The target is a bacterial 5-formyltetrahydrofolate cyclo-ligase, an enzyme of folate metabolism. The site, made mostly of helices and loops, is met by a 64-residue helical minibinder.

Target sequence: MKSDPVRDEMIRQRAALTDDHVQRASEKTMARVMELDEFQAAGKVAAYVGIRGEINPWPALLERDPYVALPVIQPGGYLEFVMSDGALQPGPFGTRQPASGERVPPERLDVVLVPLVAADHRGNRMGHGAGYYDRTFAFRLSQPTPPVLIGIAHSFQVVPLLEARVWDVPLDILVTEKGILRPEPSIGED

Starting binder: SEEEEIKKRQDKARKEIKKKGIKSPRNIAKVFFKYFQDNPGLPAKYWDRLIPLLKSLIKDVLSQ

Computed backbone of the complex, before any changes:
């Protein structure tokens, strides 16, 4: 993974946040997510457990019924999702993943909360460079929702413009502690 | 073999793109990935091999 000044800056700013700041920003962000019609209507929701200063949706979702699904990295560099019963175990890269549970195919999810390093107002996003979400949700390039892809991030992670590749899967909604953005379709779409 | 299966799916994508007159790189990608999705899902194990093929396909179509 080669350096990218935007990625490096966002990771640096995120690492400088206090746990209290991250907690408050996460609560504000998730309060906005829970107001979305798409989220309220969703049966099967995928989320993640935030790490290293990420907006962390997990605490707000602990009492949800049904539980959310959490990503499990698979051989081949894609994600499967497993309905969490609340029990977590250590996973790759310092992540937390479900200890056991029912698998949910990505195309059967109604909403996916997507972690990111940077995003723009068009719904483009930058991750850590491994491409797990683009690879896993590539079917959305040829099919409409579901799932609705909701990026969640700190407001400082929203930048004016990111380059997009034709195989990048855009966000449908972007939510920060400061507001909700509903991106228009990306340029080049016919 | 995997190589033969990849070529078979790529040929199907090329045929649809030609038949429908698709010229947009984004729409070329949409057709391409349609033929590499097993029901359900995308076979992510092929990803590193598929992206170069997609780039080549876009280049070939746009050079026409």

All structures and effects on binding here are a prediction model's estimates, not measurements.

At the start, the binder's second helix lies against target Phe139, Leu141, Val166 and Trp167. Its third helix runs past target Glu107, Tyr78 and Arg135, then gathers several side chains around target Trp167. Substitutions are always in the binder, and each variant is built on the running best.

Q: Arg26, on the second helix, hydrogen-bonds to the backbone of target Val166 and Asp168. Does Arg26Ile strengthen the binder's hold?

A: No, predicted binding stays roughly where it was, and the starting design remains the running best. Isoleucine cannot make those hydrogen bonds and only grazes target Val166. Gains elsewhere, including a salt bridge from binder Asp48 to target Arg135, may offset the loss.

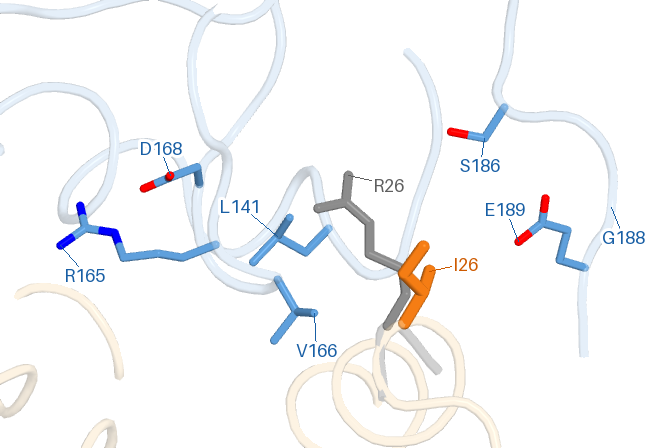
Arg26Ile, with the old side chain gray, the new one orange, and target residues including Val166 and Asp168 blue. In every panel, a dashed line is a polar contact in that particular model; only those that persist from model to model count as bonds in the text.

Q: Ala44, on the third helix, rests against target Tyr78 and Arg135. Is Ala44Arg likely to hurt the interaction?

A: No, it is predicted to help greatly, and this variant becomes the running best. The arginine lies against target Tyr78, Pro106 and Thr136, forms a salt bridge with Glu107 and hydrogen-bonds to the Thr136 backbone. Its long stem probably fills space that alanine leaves empty, while bringing a positive tip to acidic and backbone oxygens.

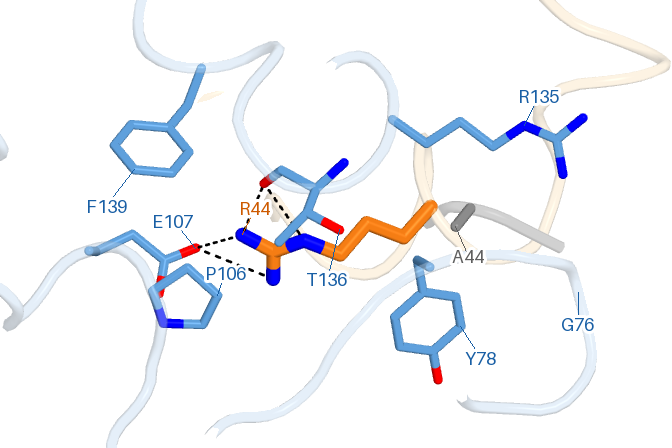
Ala44Arg among target Tyr78, Pro106, Glu107 and Thr136.

Q: Arg26 binds the target backbone at Val166 and Asp168, Arg44 pairs with target Glu107, and Trp47 sits against target Arg135, Ala138 and Trp167. Would Arg26Tyr + Arg44Trp + Trp47Val be an upgrade?

A: No, a large predicted downgrade, so it is dropped. The binder cannot be placed reliably, leaving no contacts to interpret. Tryptophan cannot replace a salt bridge and valine covers less surface than an indole ring, so either change could contribute.

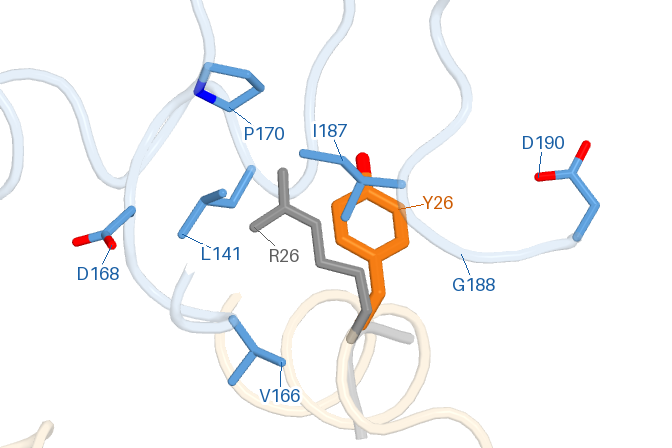
Arg26Tyr near target Val166, Asp168 and Asp190.

Q: Arg26 and Arg44 have those same partners, and Lys34 touches target Ser142. Does Arg26Gln + Lys34Ile + Arg44Ile favour binding or disfavour it?

A: It strongly disfavours it in the model, and the running best stands. No dependable bound arrangement emerges. Losing Arg44 is again a plausible cause, since isoleucine has neither its reach nor its charge, although the three substitutions cannot be separated.

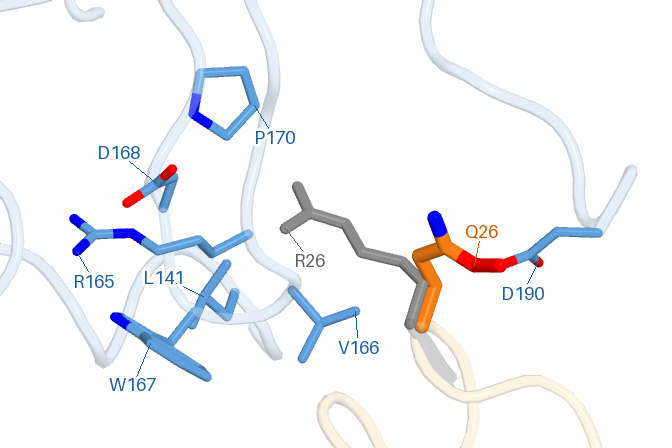
Arg26Gln near target Val166, Trp167 and Asp168.

Q: Lys30 brushes target Leu141 and Ser142, Gly41 has no consistent partner, and Trp47 contacts target Arg135, Ala138 and Trp167. How would Lys30Arg + Gly41Lys + Trp47Tyr change the interaction?

A: It is expected to strengthen it, and all three substitutions are carried forward. Tyr47 keeps the tryptophan's partners, adds target Asp134 and hydrogen-bonds to the backbone of target Trp167. Arg30 settles against target Ser142, while Lys41 finds no steady contact. Binder Asp48 gains a salt bridge to target Arg135, and binder Arg26 trades its backbone bonds for contact with target Ser186. Tyrosine's combination of ring and hydroxyl may explain the gain, but this variant does not isolate it.

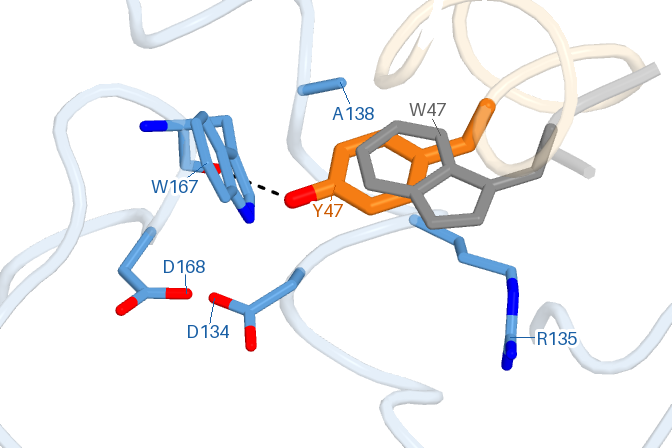
Trp47Tyr among target Asp134, Arg135, Ala138 and Trp167.

Q: Binder Gln37, Arg44 and Tyr47 hydrogen-bond to the target backbone at Ser142, Thr136 and Trp167, respectively. Does Gln37Pro + Arg44Ala + Tyr47Trp strengthen the binder's hold?

A: No, predicted binding gets much weaker, and the variant is discarded. The model finds no trustworthy placement. Returning positions 44 and 47 to their starting residues removes the charged tip and the hydroxyl, and proline may also distort the end of the second helix.

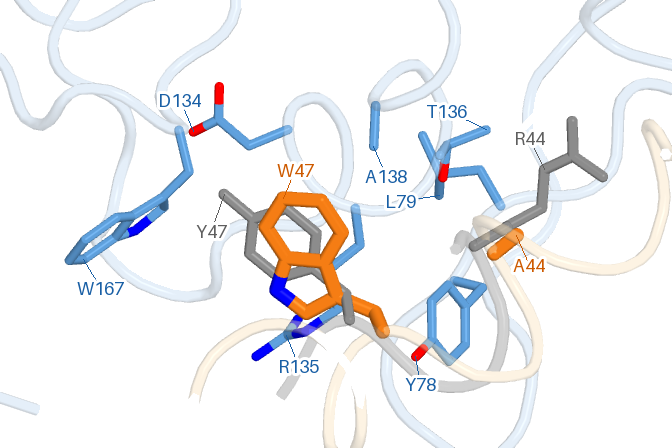
Tyr47Trp and Arg44Ala with target Tyr78, Arg135, Thr136 and Trp167.

Q: Arg26 now leans on target Ser186. Is Arg26Lys likely to hurt the interaction?

A: No, the modelled interaction stays about the same, and the running best keeps its arginine. Lysine retains the positive charge but only skims target Val166 and Ser186. Together with the isoleucine result, this suggests that binding depends little on having arginine here.

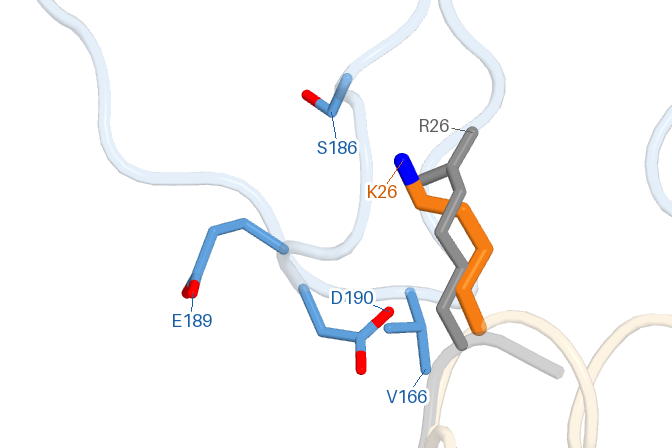
Arg26Lys near target Val166 and Ser186.

Q: Arg26 touches target Ser186, Phe33 lies on target Leu141, and Lys45 just reaches target Tyr78. Suppose Arg26Trp + Phe33Ile + Lys45Leu is swapped in. Would that be an upgrade?

A: No, a large computed downgrade, and it is not kept. Trp26 meets target Val166 and Ile187, Ile33 meets target Leu141 and Ser142, and Leu45 has no lasting contact. Binder Gln37 picks up target Phe139, but binder Arg30 leaves target Ser142 and binder Leu54 leaves target Trp167. The new contacts may come at the cost of how well the helices sit.

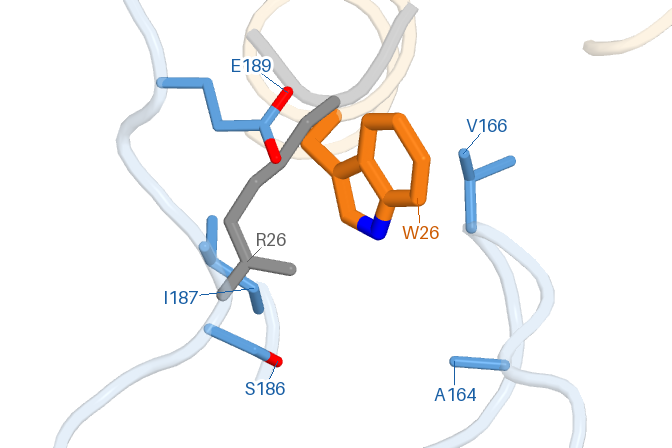
Arg26Trp near target Val166, Ser186 and Ile187.

Q: Arg44 pairs with target Glu107, Lys45 grazes target Tyr78, and Tyr47 bonds to the backbone of target Trp167. Does Arg44Glu + Lys45Tyr + Tyr47Gln favour binding or disfavour it?

A: It is predicted to disfavour it heavily, so nothing is carried forward. The complex is too uncertain to read contacts from. Glutamate would plausibly be repelled by target Glu107, and glutamine lacks the broad ring that position 47 lays against the target.

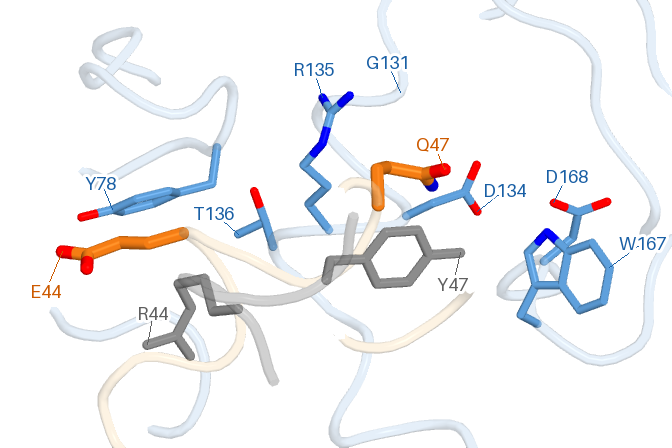
Arg44Glu and Tyr47Gln, laid onto the earlier design's pose, with target Tyr78, Arg135, Thr136 and Trp167.

Q: Asn27 lightly touches target Gly188 and Glu189, Phe33 rests on target Leu141, and Lys34 brushes target Ser142. How would Asn27Thr + Phe33Ile + Lys34Gln change the interaction?

A: It would weaken it greatly, by prediction, and the running best is unchanged. Thr27 has no stable partner, Ile33 contacts target Leu141 and Ser142, and Gln34 still only brushes that serine. These contacts do not explain so large a drop. Both variants containing Phe33Ile fare badly, hinting that a branched side chain replaces the flat ring poorly, though neither tests it alone.

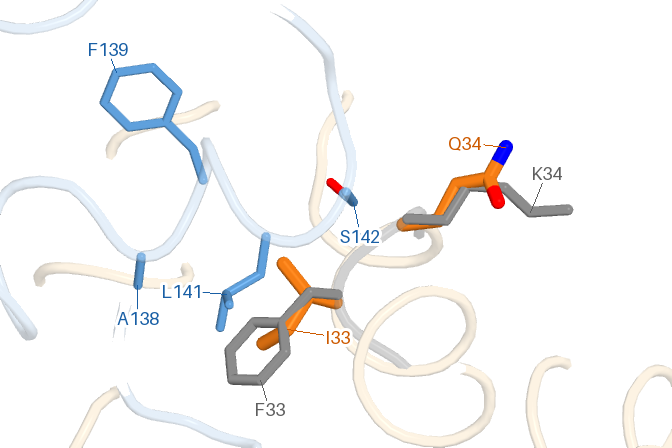
Phe33Ile and Lys34Gln beside target Ala138, Phe139, Leu141 and Ser142.

Q: Phe33 and Lys34 sit by target Leu141 and Ser142, while Tyr47 lies against target Asp134, Arg135, Ala138 and Trp167. Does Phe33Leu + Lys34Ser + Tyr47Glu strengthen the binder's hold?

A: No, modelled binding gets far weaker, and the variant is set aside. No convincing docked position is found. Two aromatic rings disappear together, and glutamate would bring negative charge near target Asp134. Either effect could be responsible.

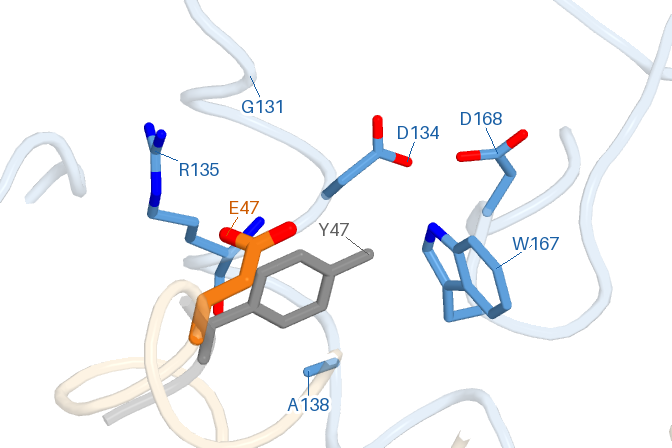
Tyr47Glu, laid onto the earlier design's pose, with target Asp134, Arg135 and Trp167.

Q: Asn27 skims target Gly188 and Glu189, Arg44 bridges to target Glu107, and Ile51 presses on target Trp167. Is Asn27Ala + Arg44Asp + Ile51Tyr likely to hurt the interaction?

A: Yes, it is expected to hurt badly, and the running best stays. The model cannot settle on a binding position. Aspartate is short and has the same charge as target Glu107, while the larger tyrosine might crowd target Trp167.

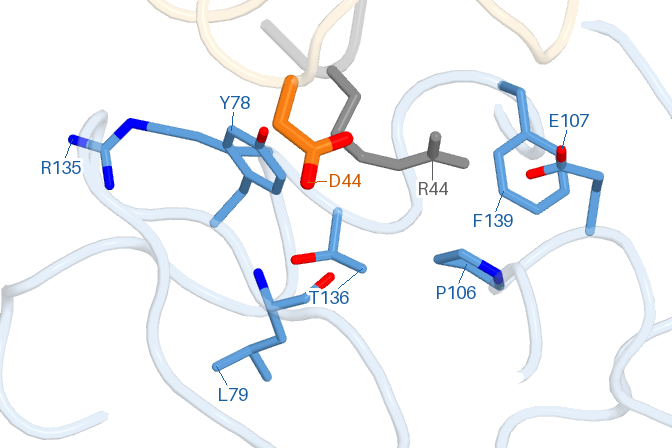
Arg44Asp, laid onto the earlier design's pose, with target Tyr78, Pro106, Glu107 and Thr136.

Q: Ser24, in a binder loop, has no regular partner, Arg26 touches target Ser186, and Gln37 bonds to the backbone of target Ser142. Suppose Ser24Asn + Arg26Lys + Gln37Gly is swapped in. Would that be an upgrade?

A: Yes, a predicted upgrade, and it becomes the running best. Asn24 and Lys26 only graze target Asp190 and Val166, respectively, while the Gly37 backbone hydrogen-bonds to target Gln143. Binder Phe33 now reaches target Trp167, and binder Pro43 settles on target Ala138 and Phe139. Removing the side chain at 37 may let this region sit closer. Arg26Lys alone makes little difference, which points toward the other substitutions without singling out either.

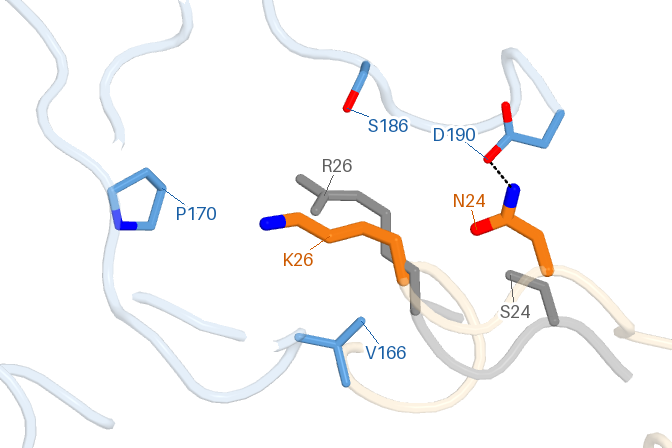
Arg26Lys and Ser24Asn near target Val166, Ser186 and Asp190.

Q: Tyr47 contacts target Asp134, Arg135, Ala138 and Trp167, and hydrogen-bonds to the backbone of the last. Does Tyr47Trp alone favour binding or disfavour it?

A: It disfavours it in the prediction, so tyrosine stays. Tryptophan loses target Asp134 and the backbone bond but keeps the other packing. Binder Gly37 and Pro43 also lose their target contacts, although binder Phe33 gains target Ala138. Tyrosine's smaller ring and hydroxyl probably fit this partly polar spot better.

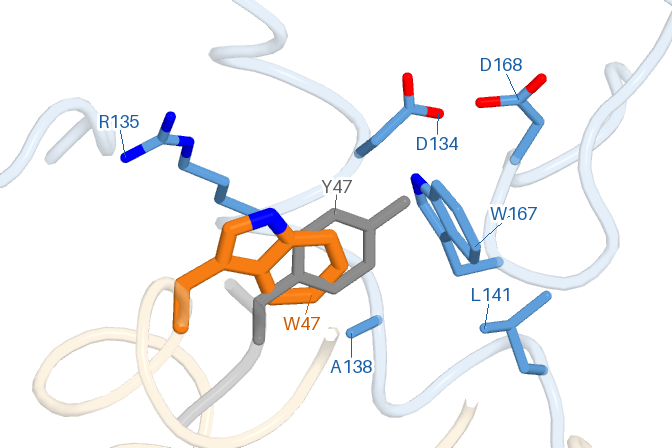
Tyr47Trp among target Asp134, Arg135, Ala138 and Trp167.

Q: Pro52, in the third helix, makes no sustained contact with the target. How would Pro52Lys change the interaction?

A: It is predicted to weaken it, and proline is retained. Lysine finds no steady partner either, yet binder Phe33 loses target Trp167, and binder Pro43 loses target Ala138 and Phe139. The effect seems indirect: proline may bend the helix in a way that positions other residues.

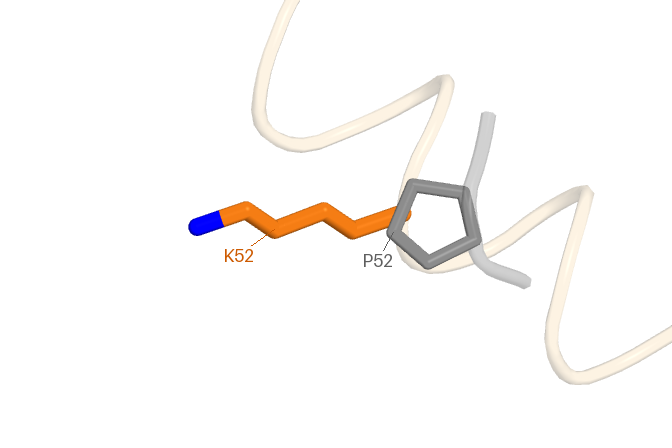
Pro52Lys, with no target residue close enough to be drawn.

The best design overall carries Ser24Asn + Arg26Lys + Lys30Arg + Gln37Gly + Gly41Lys + Ala44Arg + Trp47Tyr. It is predicted to bind far better than the start, with a confidently modelled interface.

Final binder: SEEEEIKKRQDKARKEIKKKGIKNPKNIARVFFKYFGDNPKLPRKYYDRLIPLLKSLIKDVLSQ

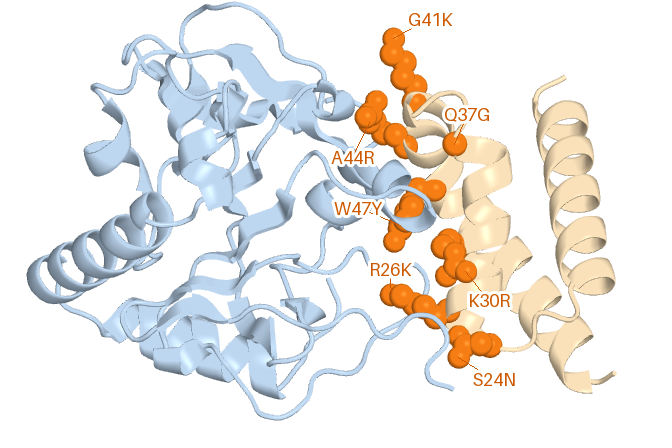
The whole final complex, with the target pale blue, the binder pale orange, and side chains that differ from the start as orange spheres.

Against this target, the predictions most clearly favour arginine at binder position 44, long enough to lie along target Tyr78 and reach Glu107 and the Thr136 backbone. At position 47 they favour tyrosine over tryptophan, pairing aromatic packing with a hydrogen bond to the backbone of target Trp167. In the favoured interface, binder Phe33, Ile51, Leu54 and Lys55 surround that same tryptophan, binder Asp48 pairs with target Arg135, and binder Pro40 and Pro43 cover target Phe139. Binder Pro52 appears worth keeping for shape, whereas the evidence for Gly37 and Arg30 comes only from combined substitutions.

Position 26 tolerates isoleucine or lysine with little predicted change. The substitutions to avoid are those that remove Arg44 or strip the aromatic ring from position 33 or 47: although always accompanied by other changes, each appears only in variants predicted to bind far worse.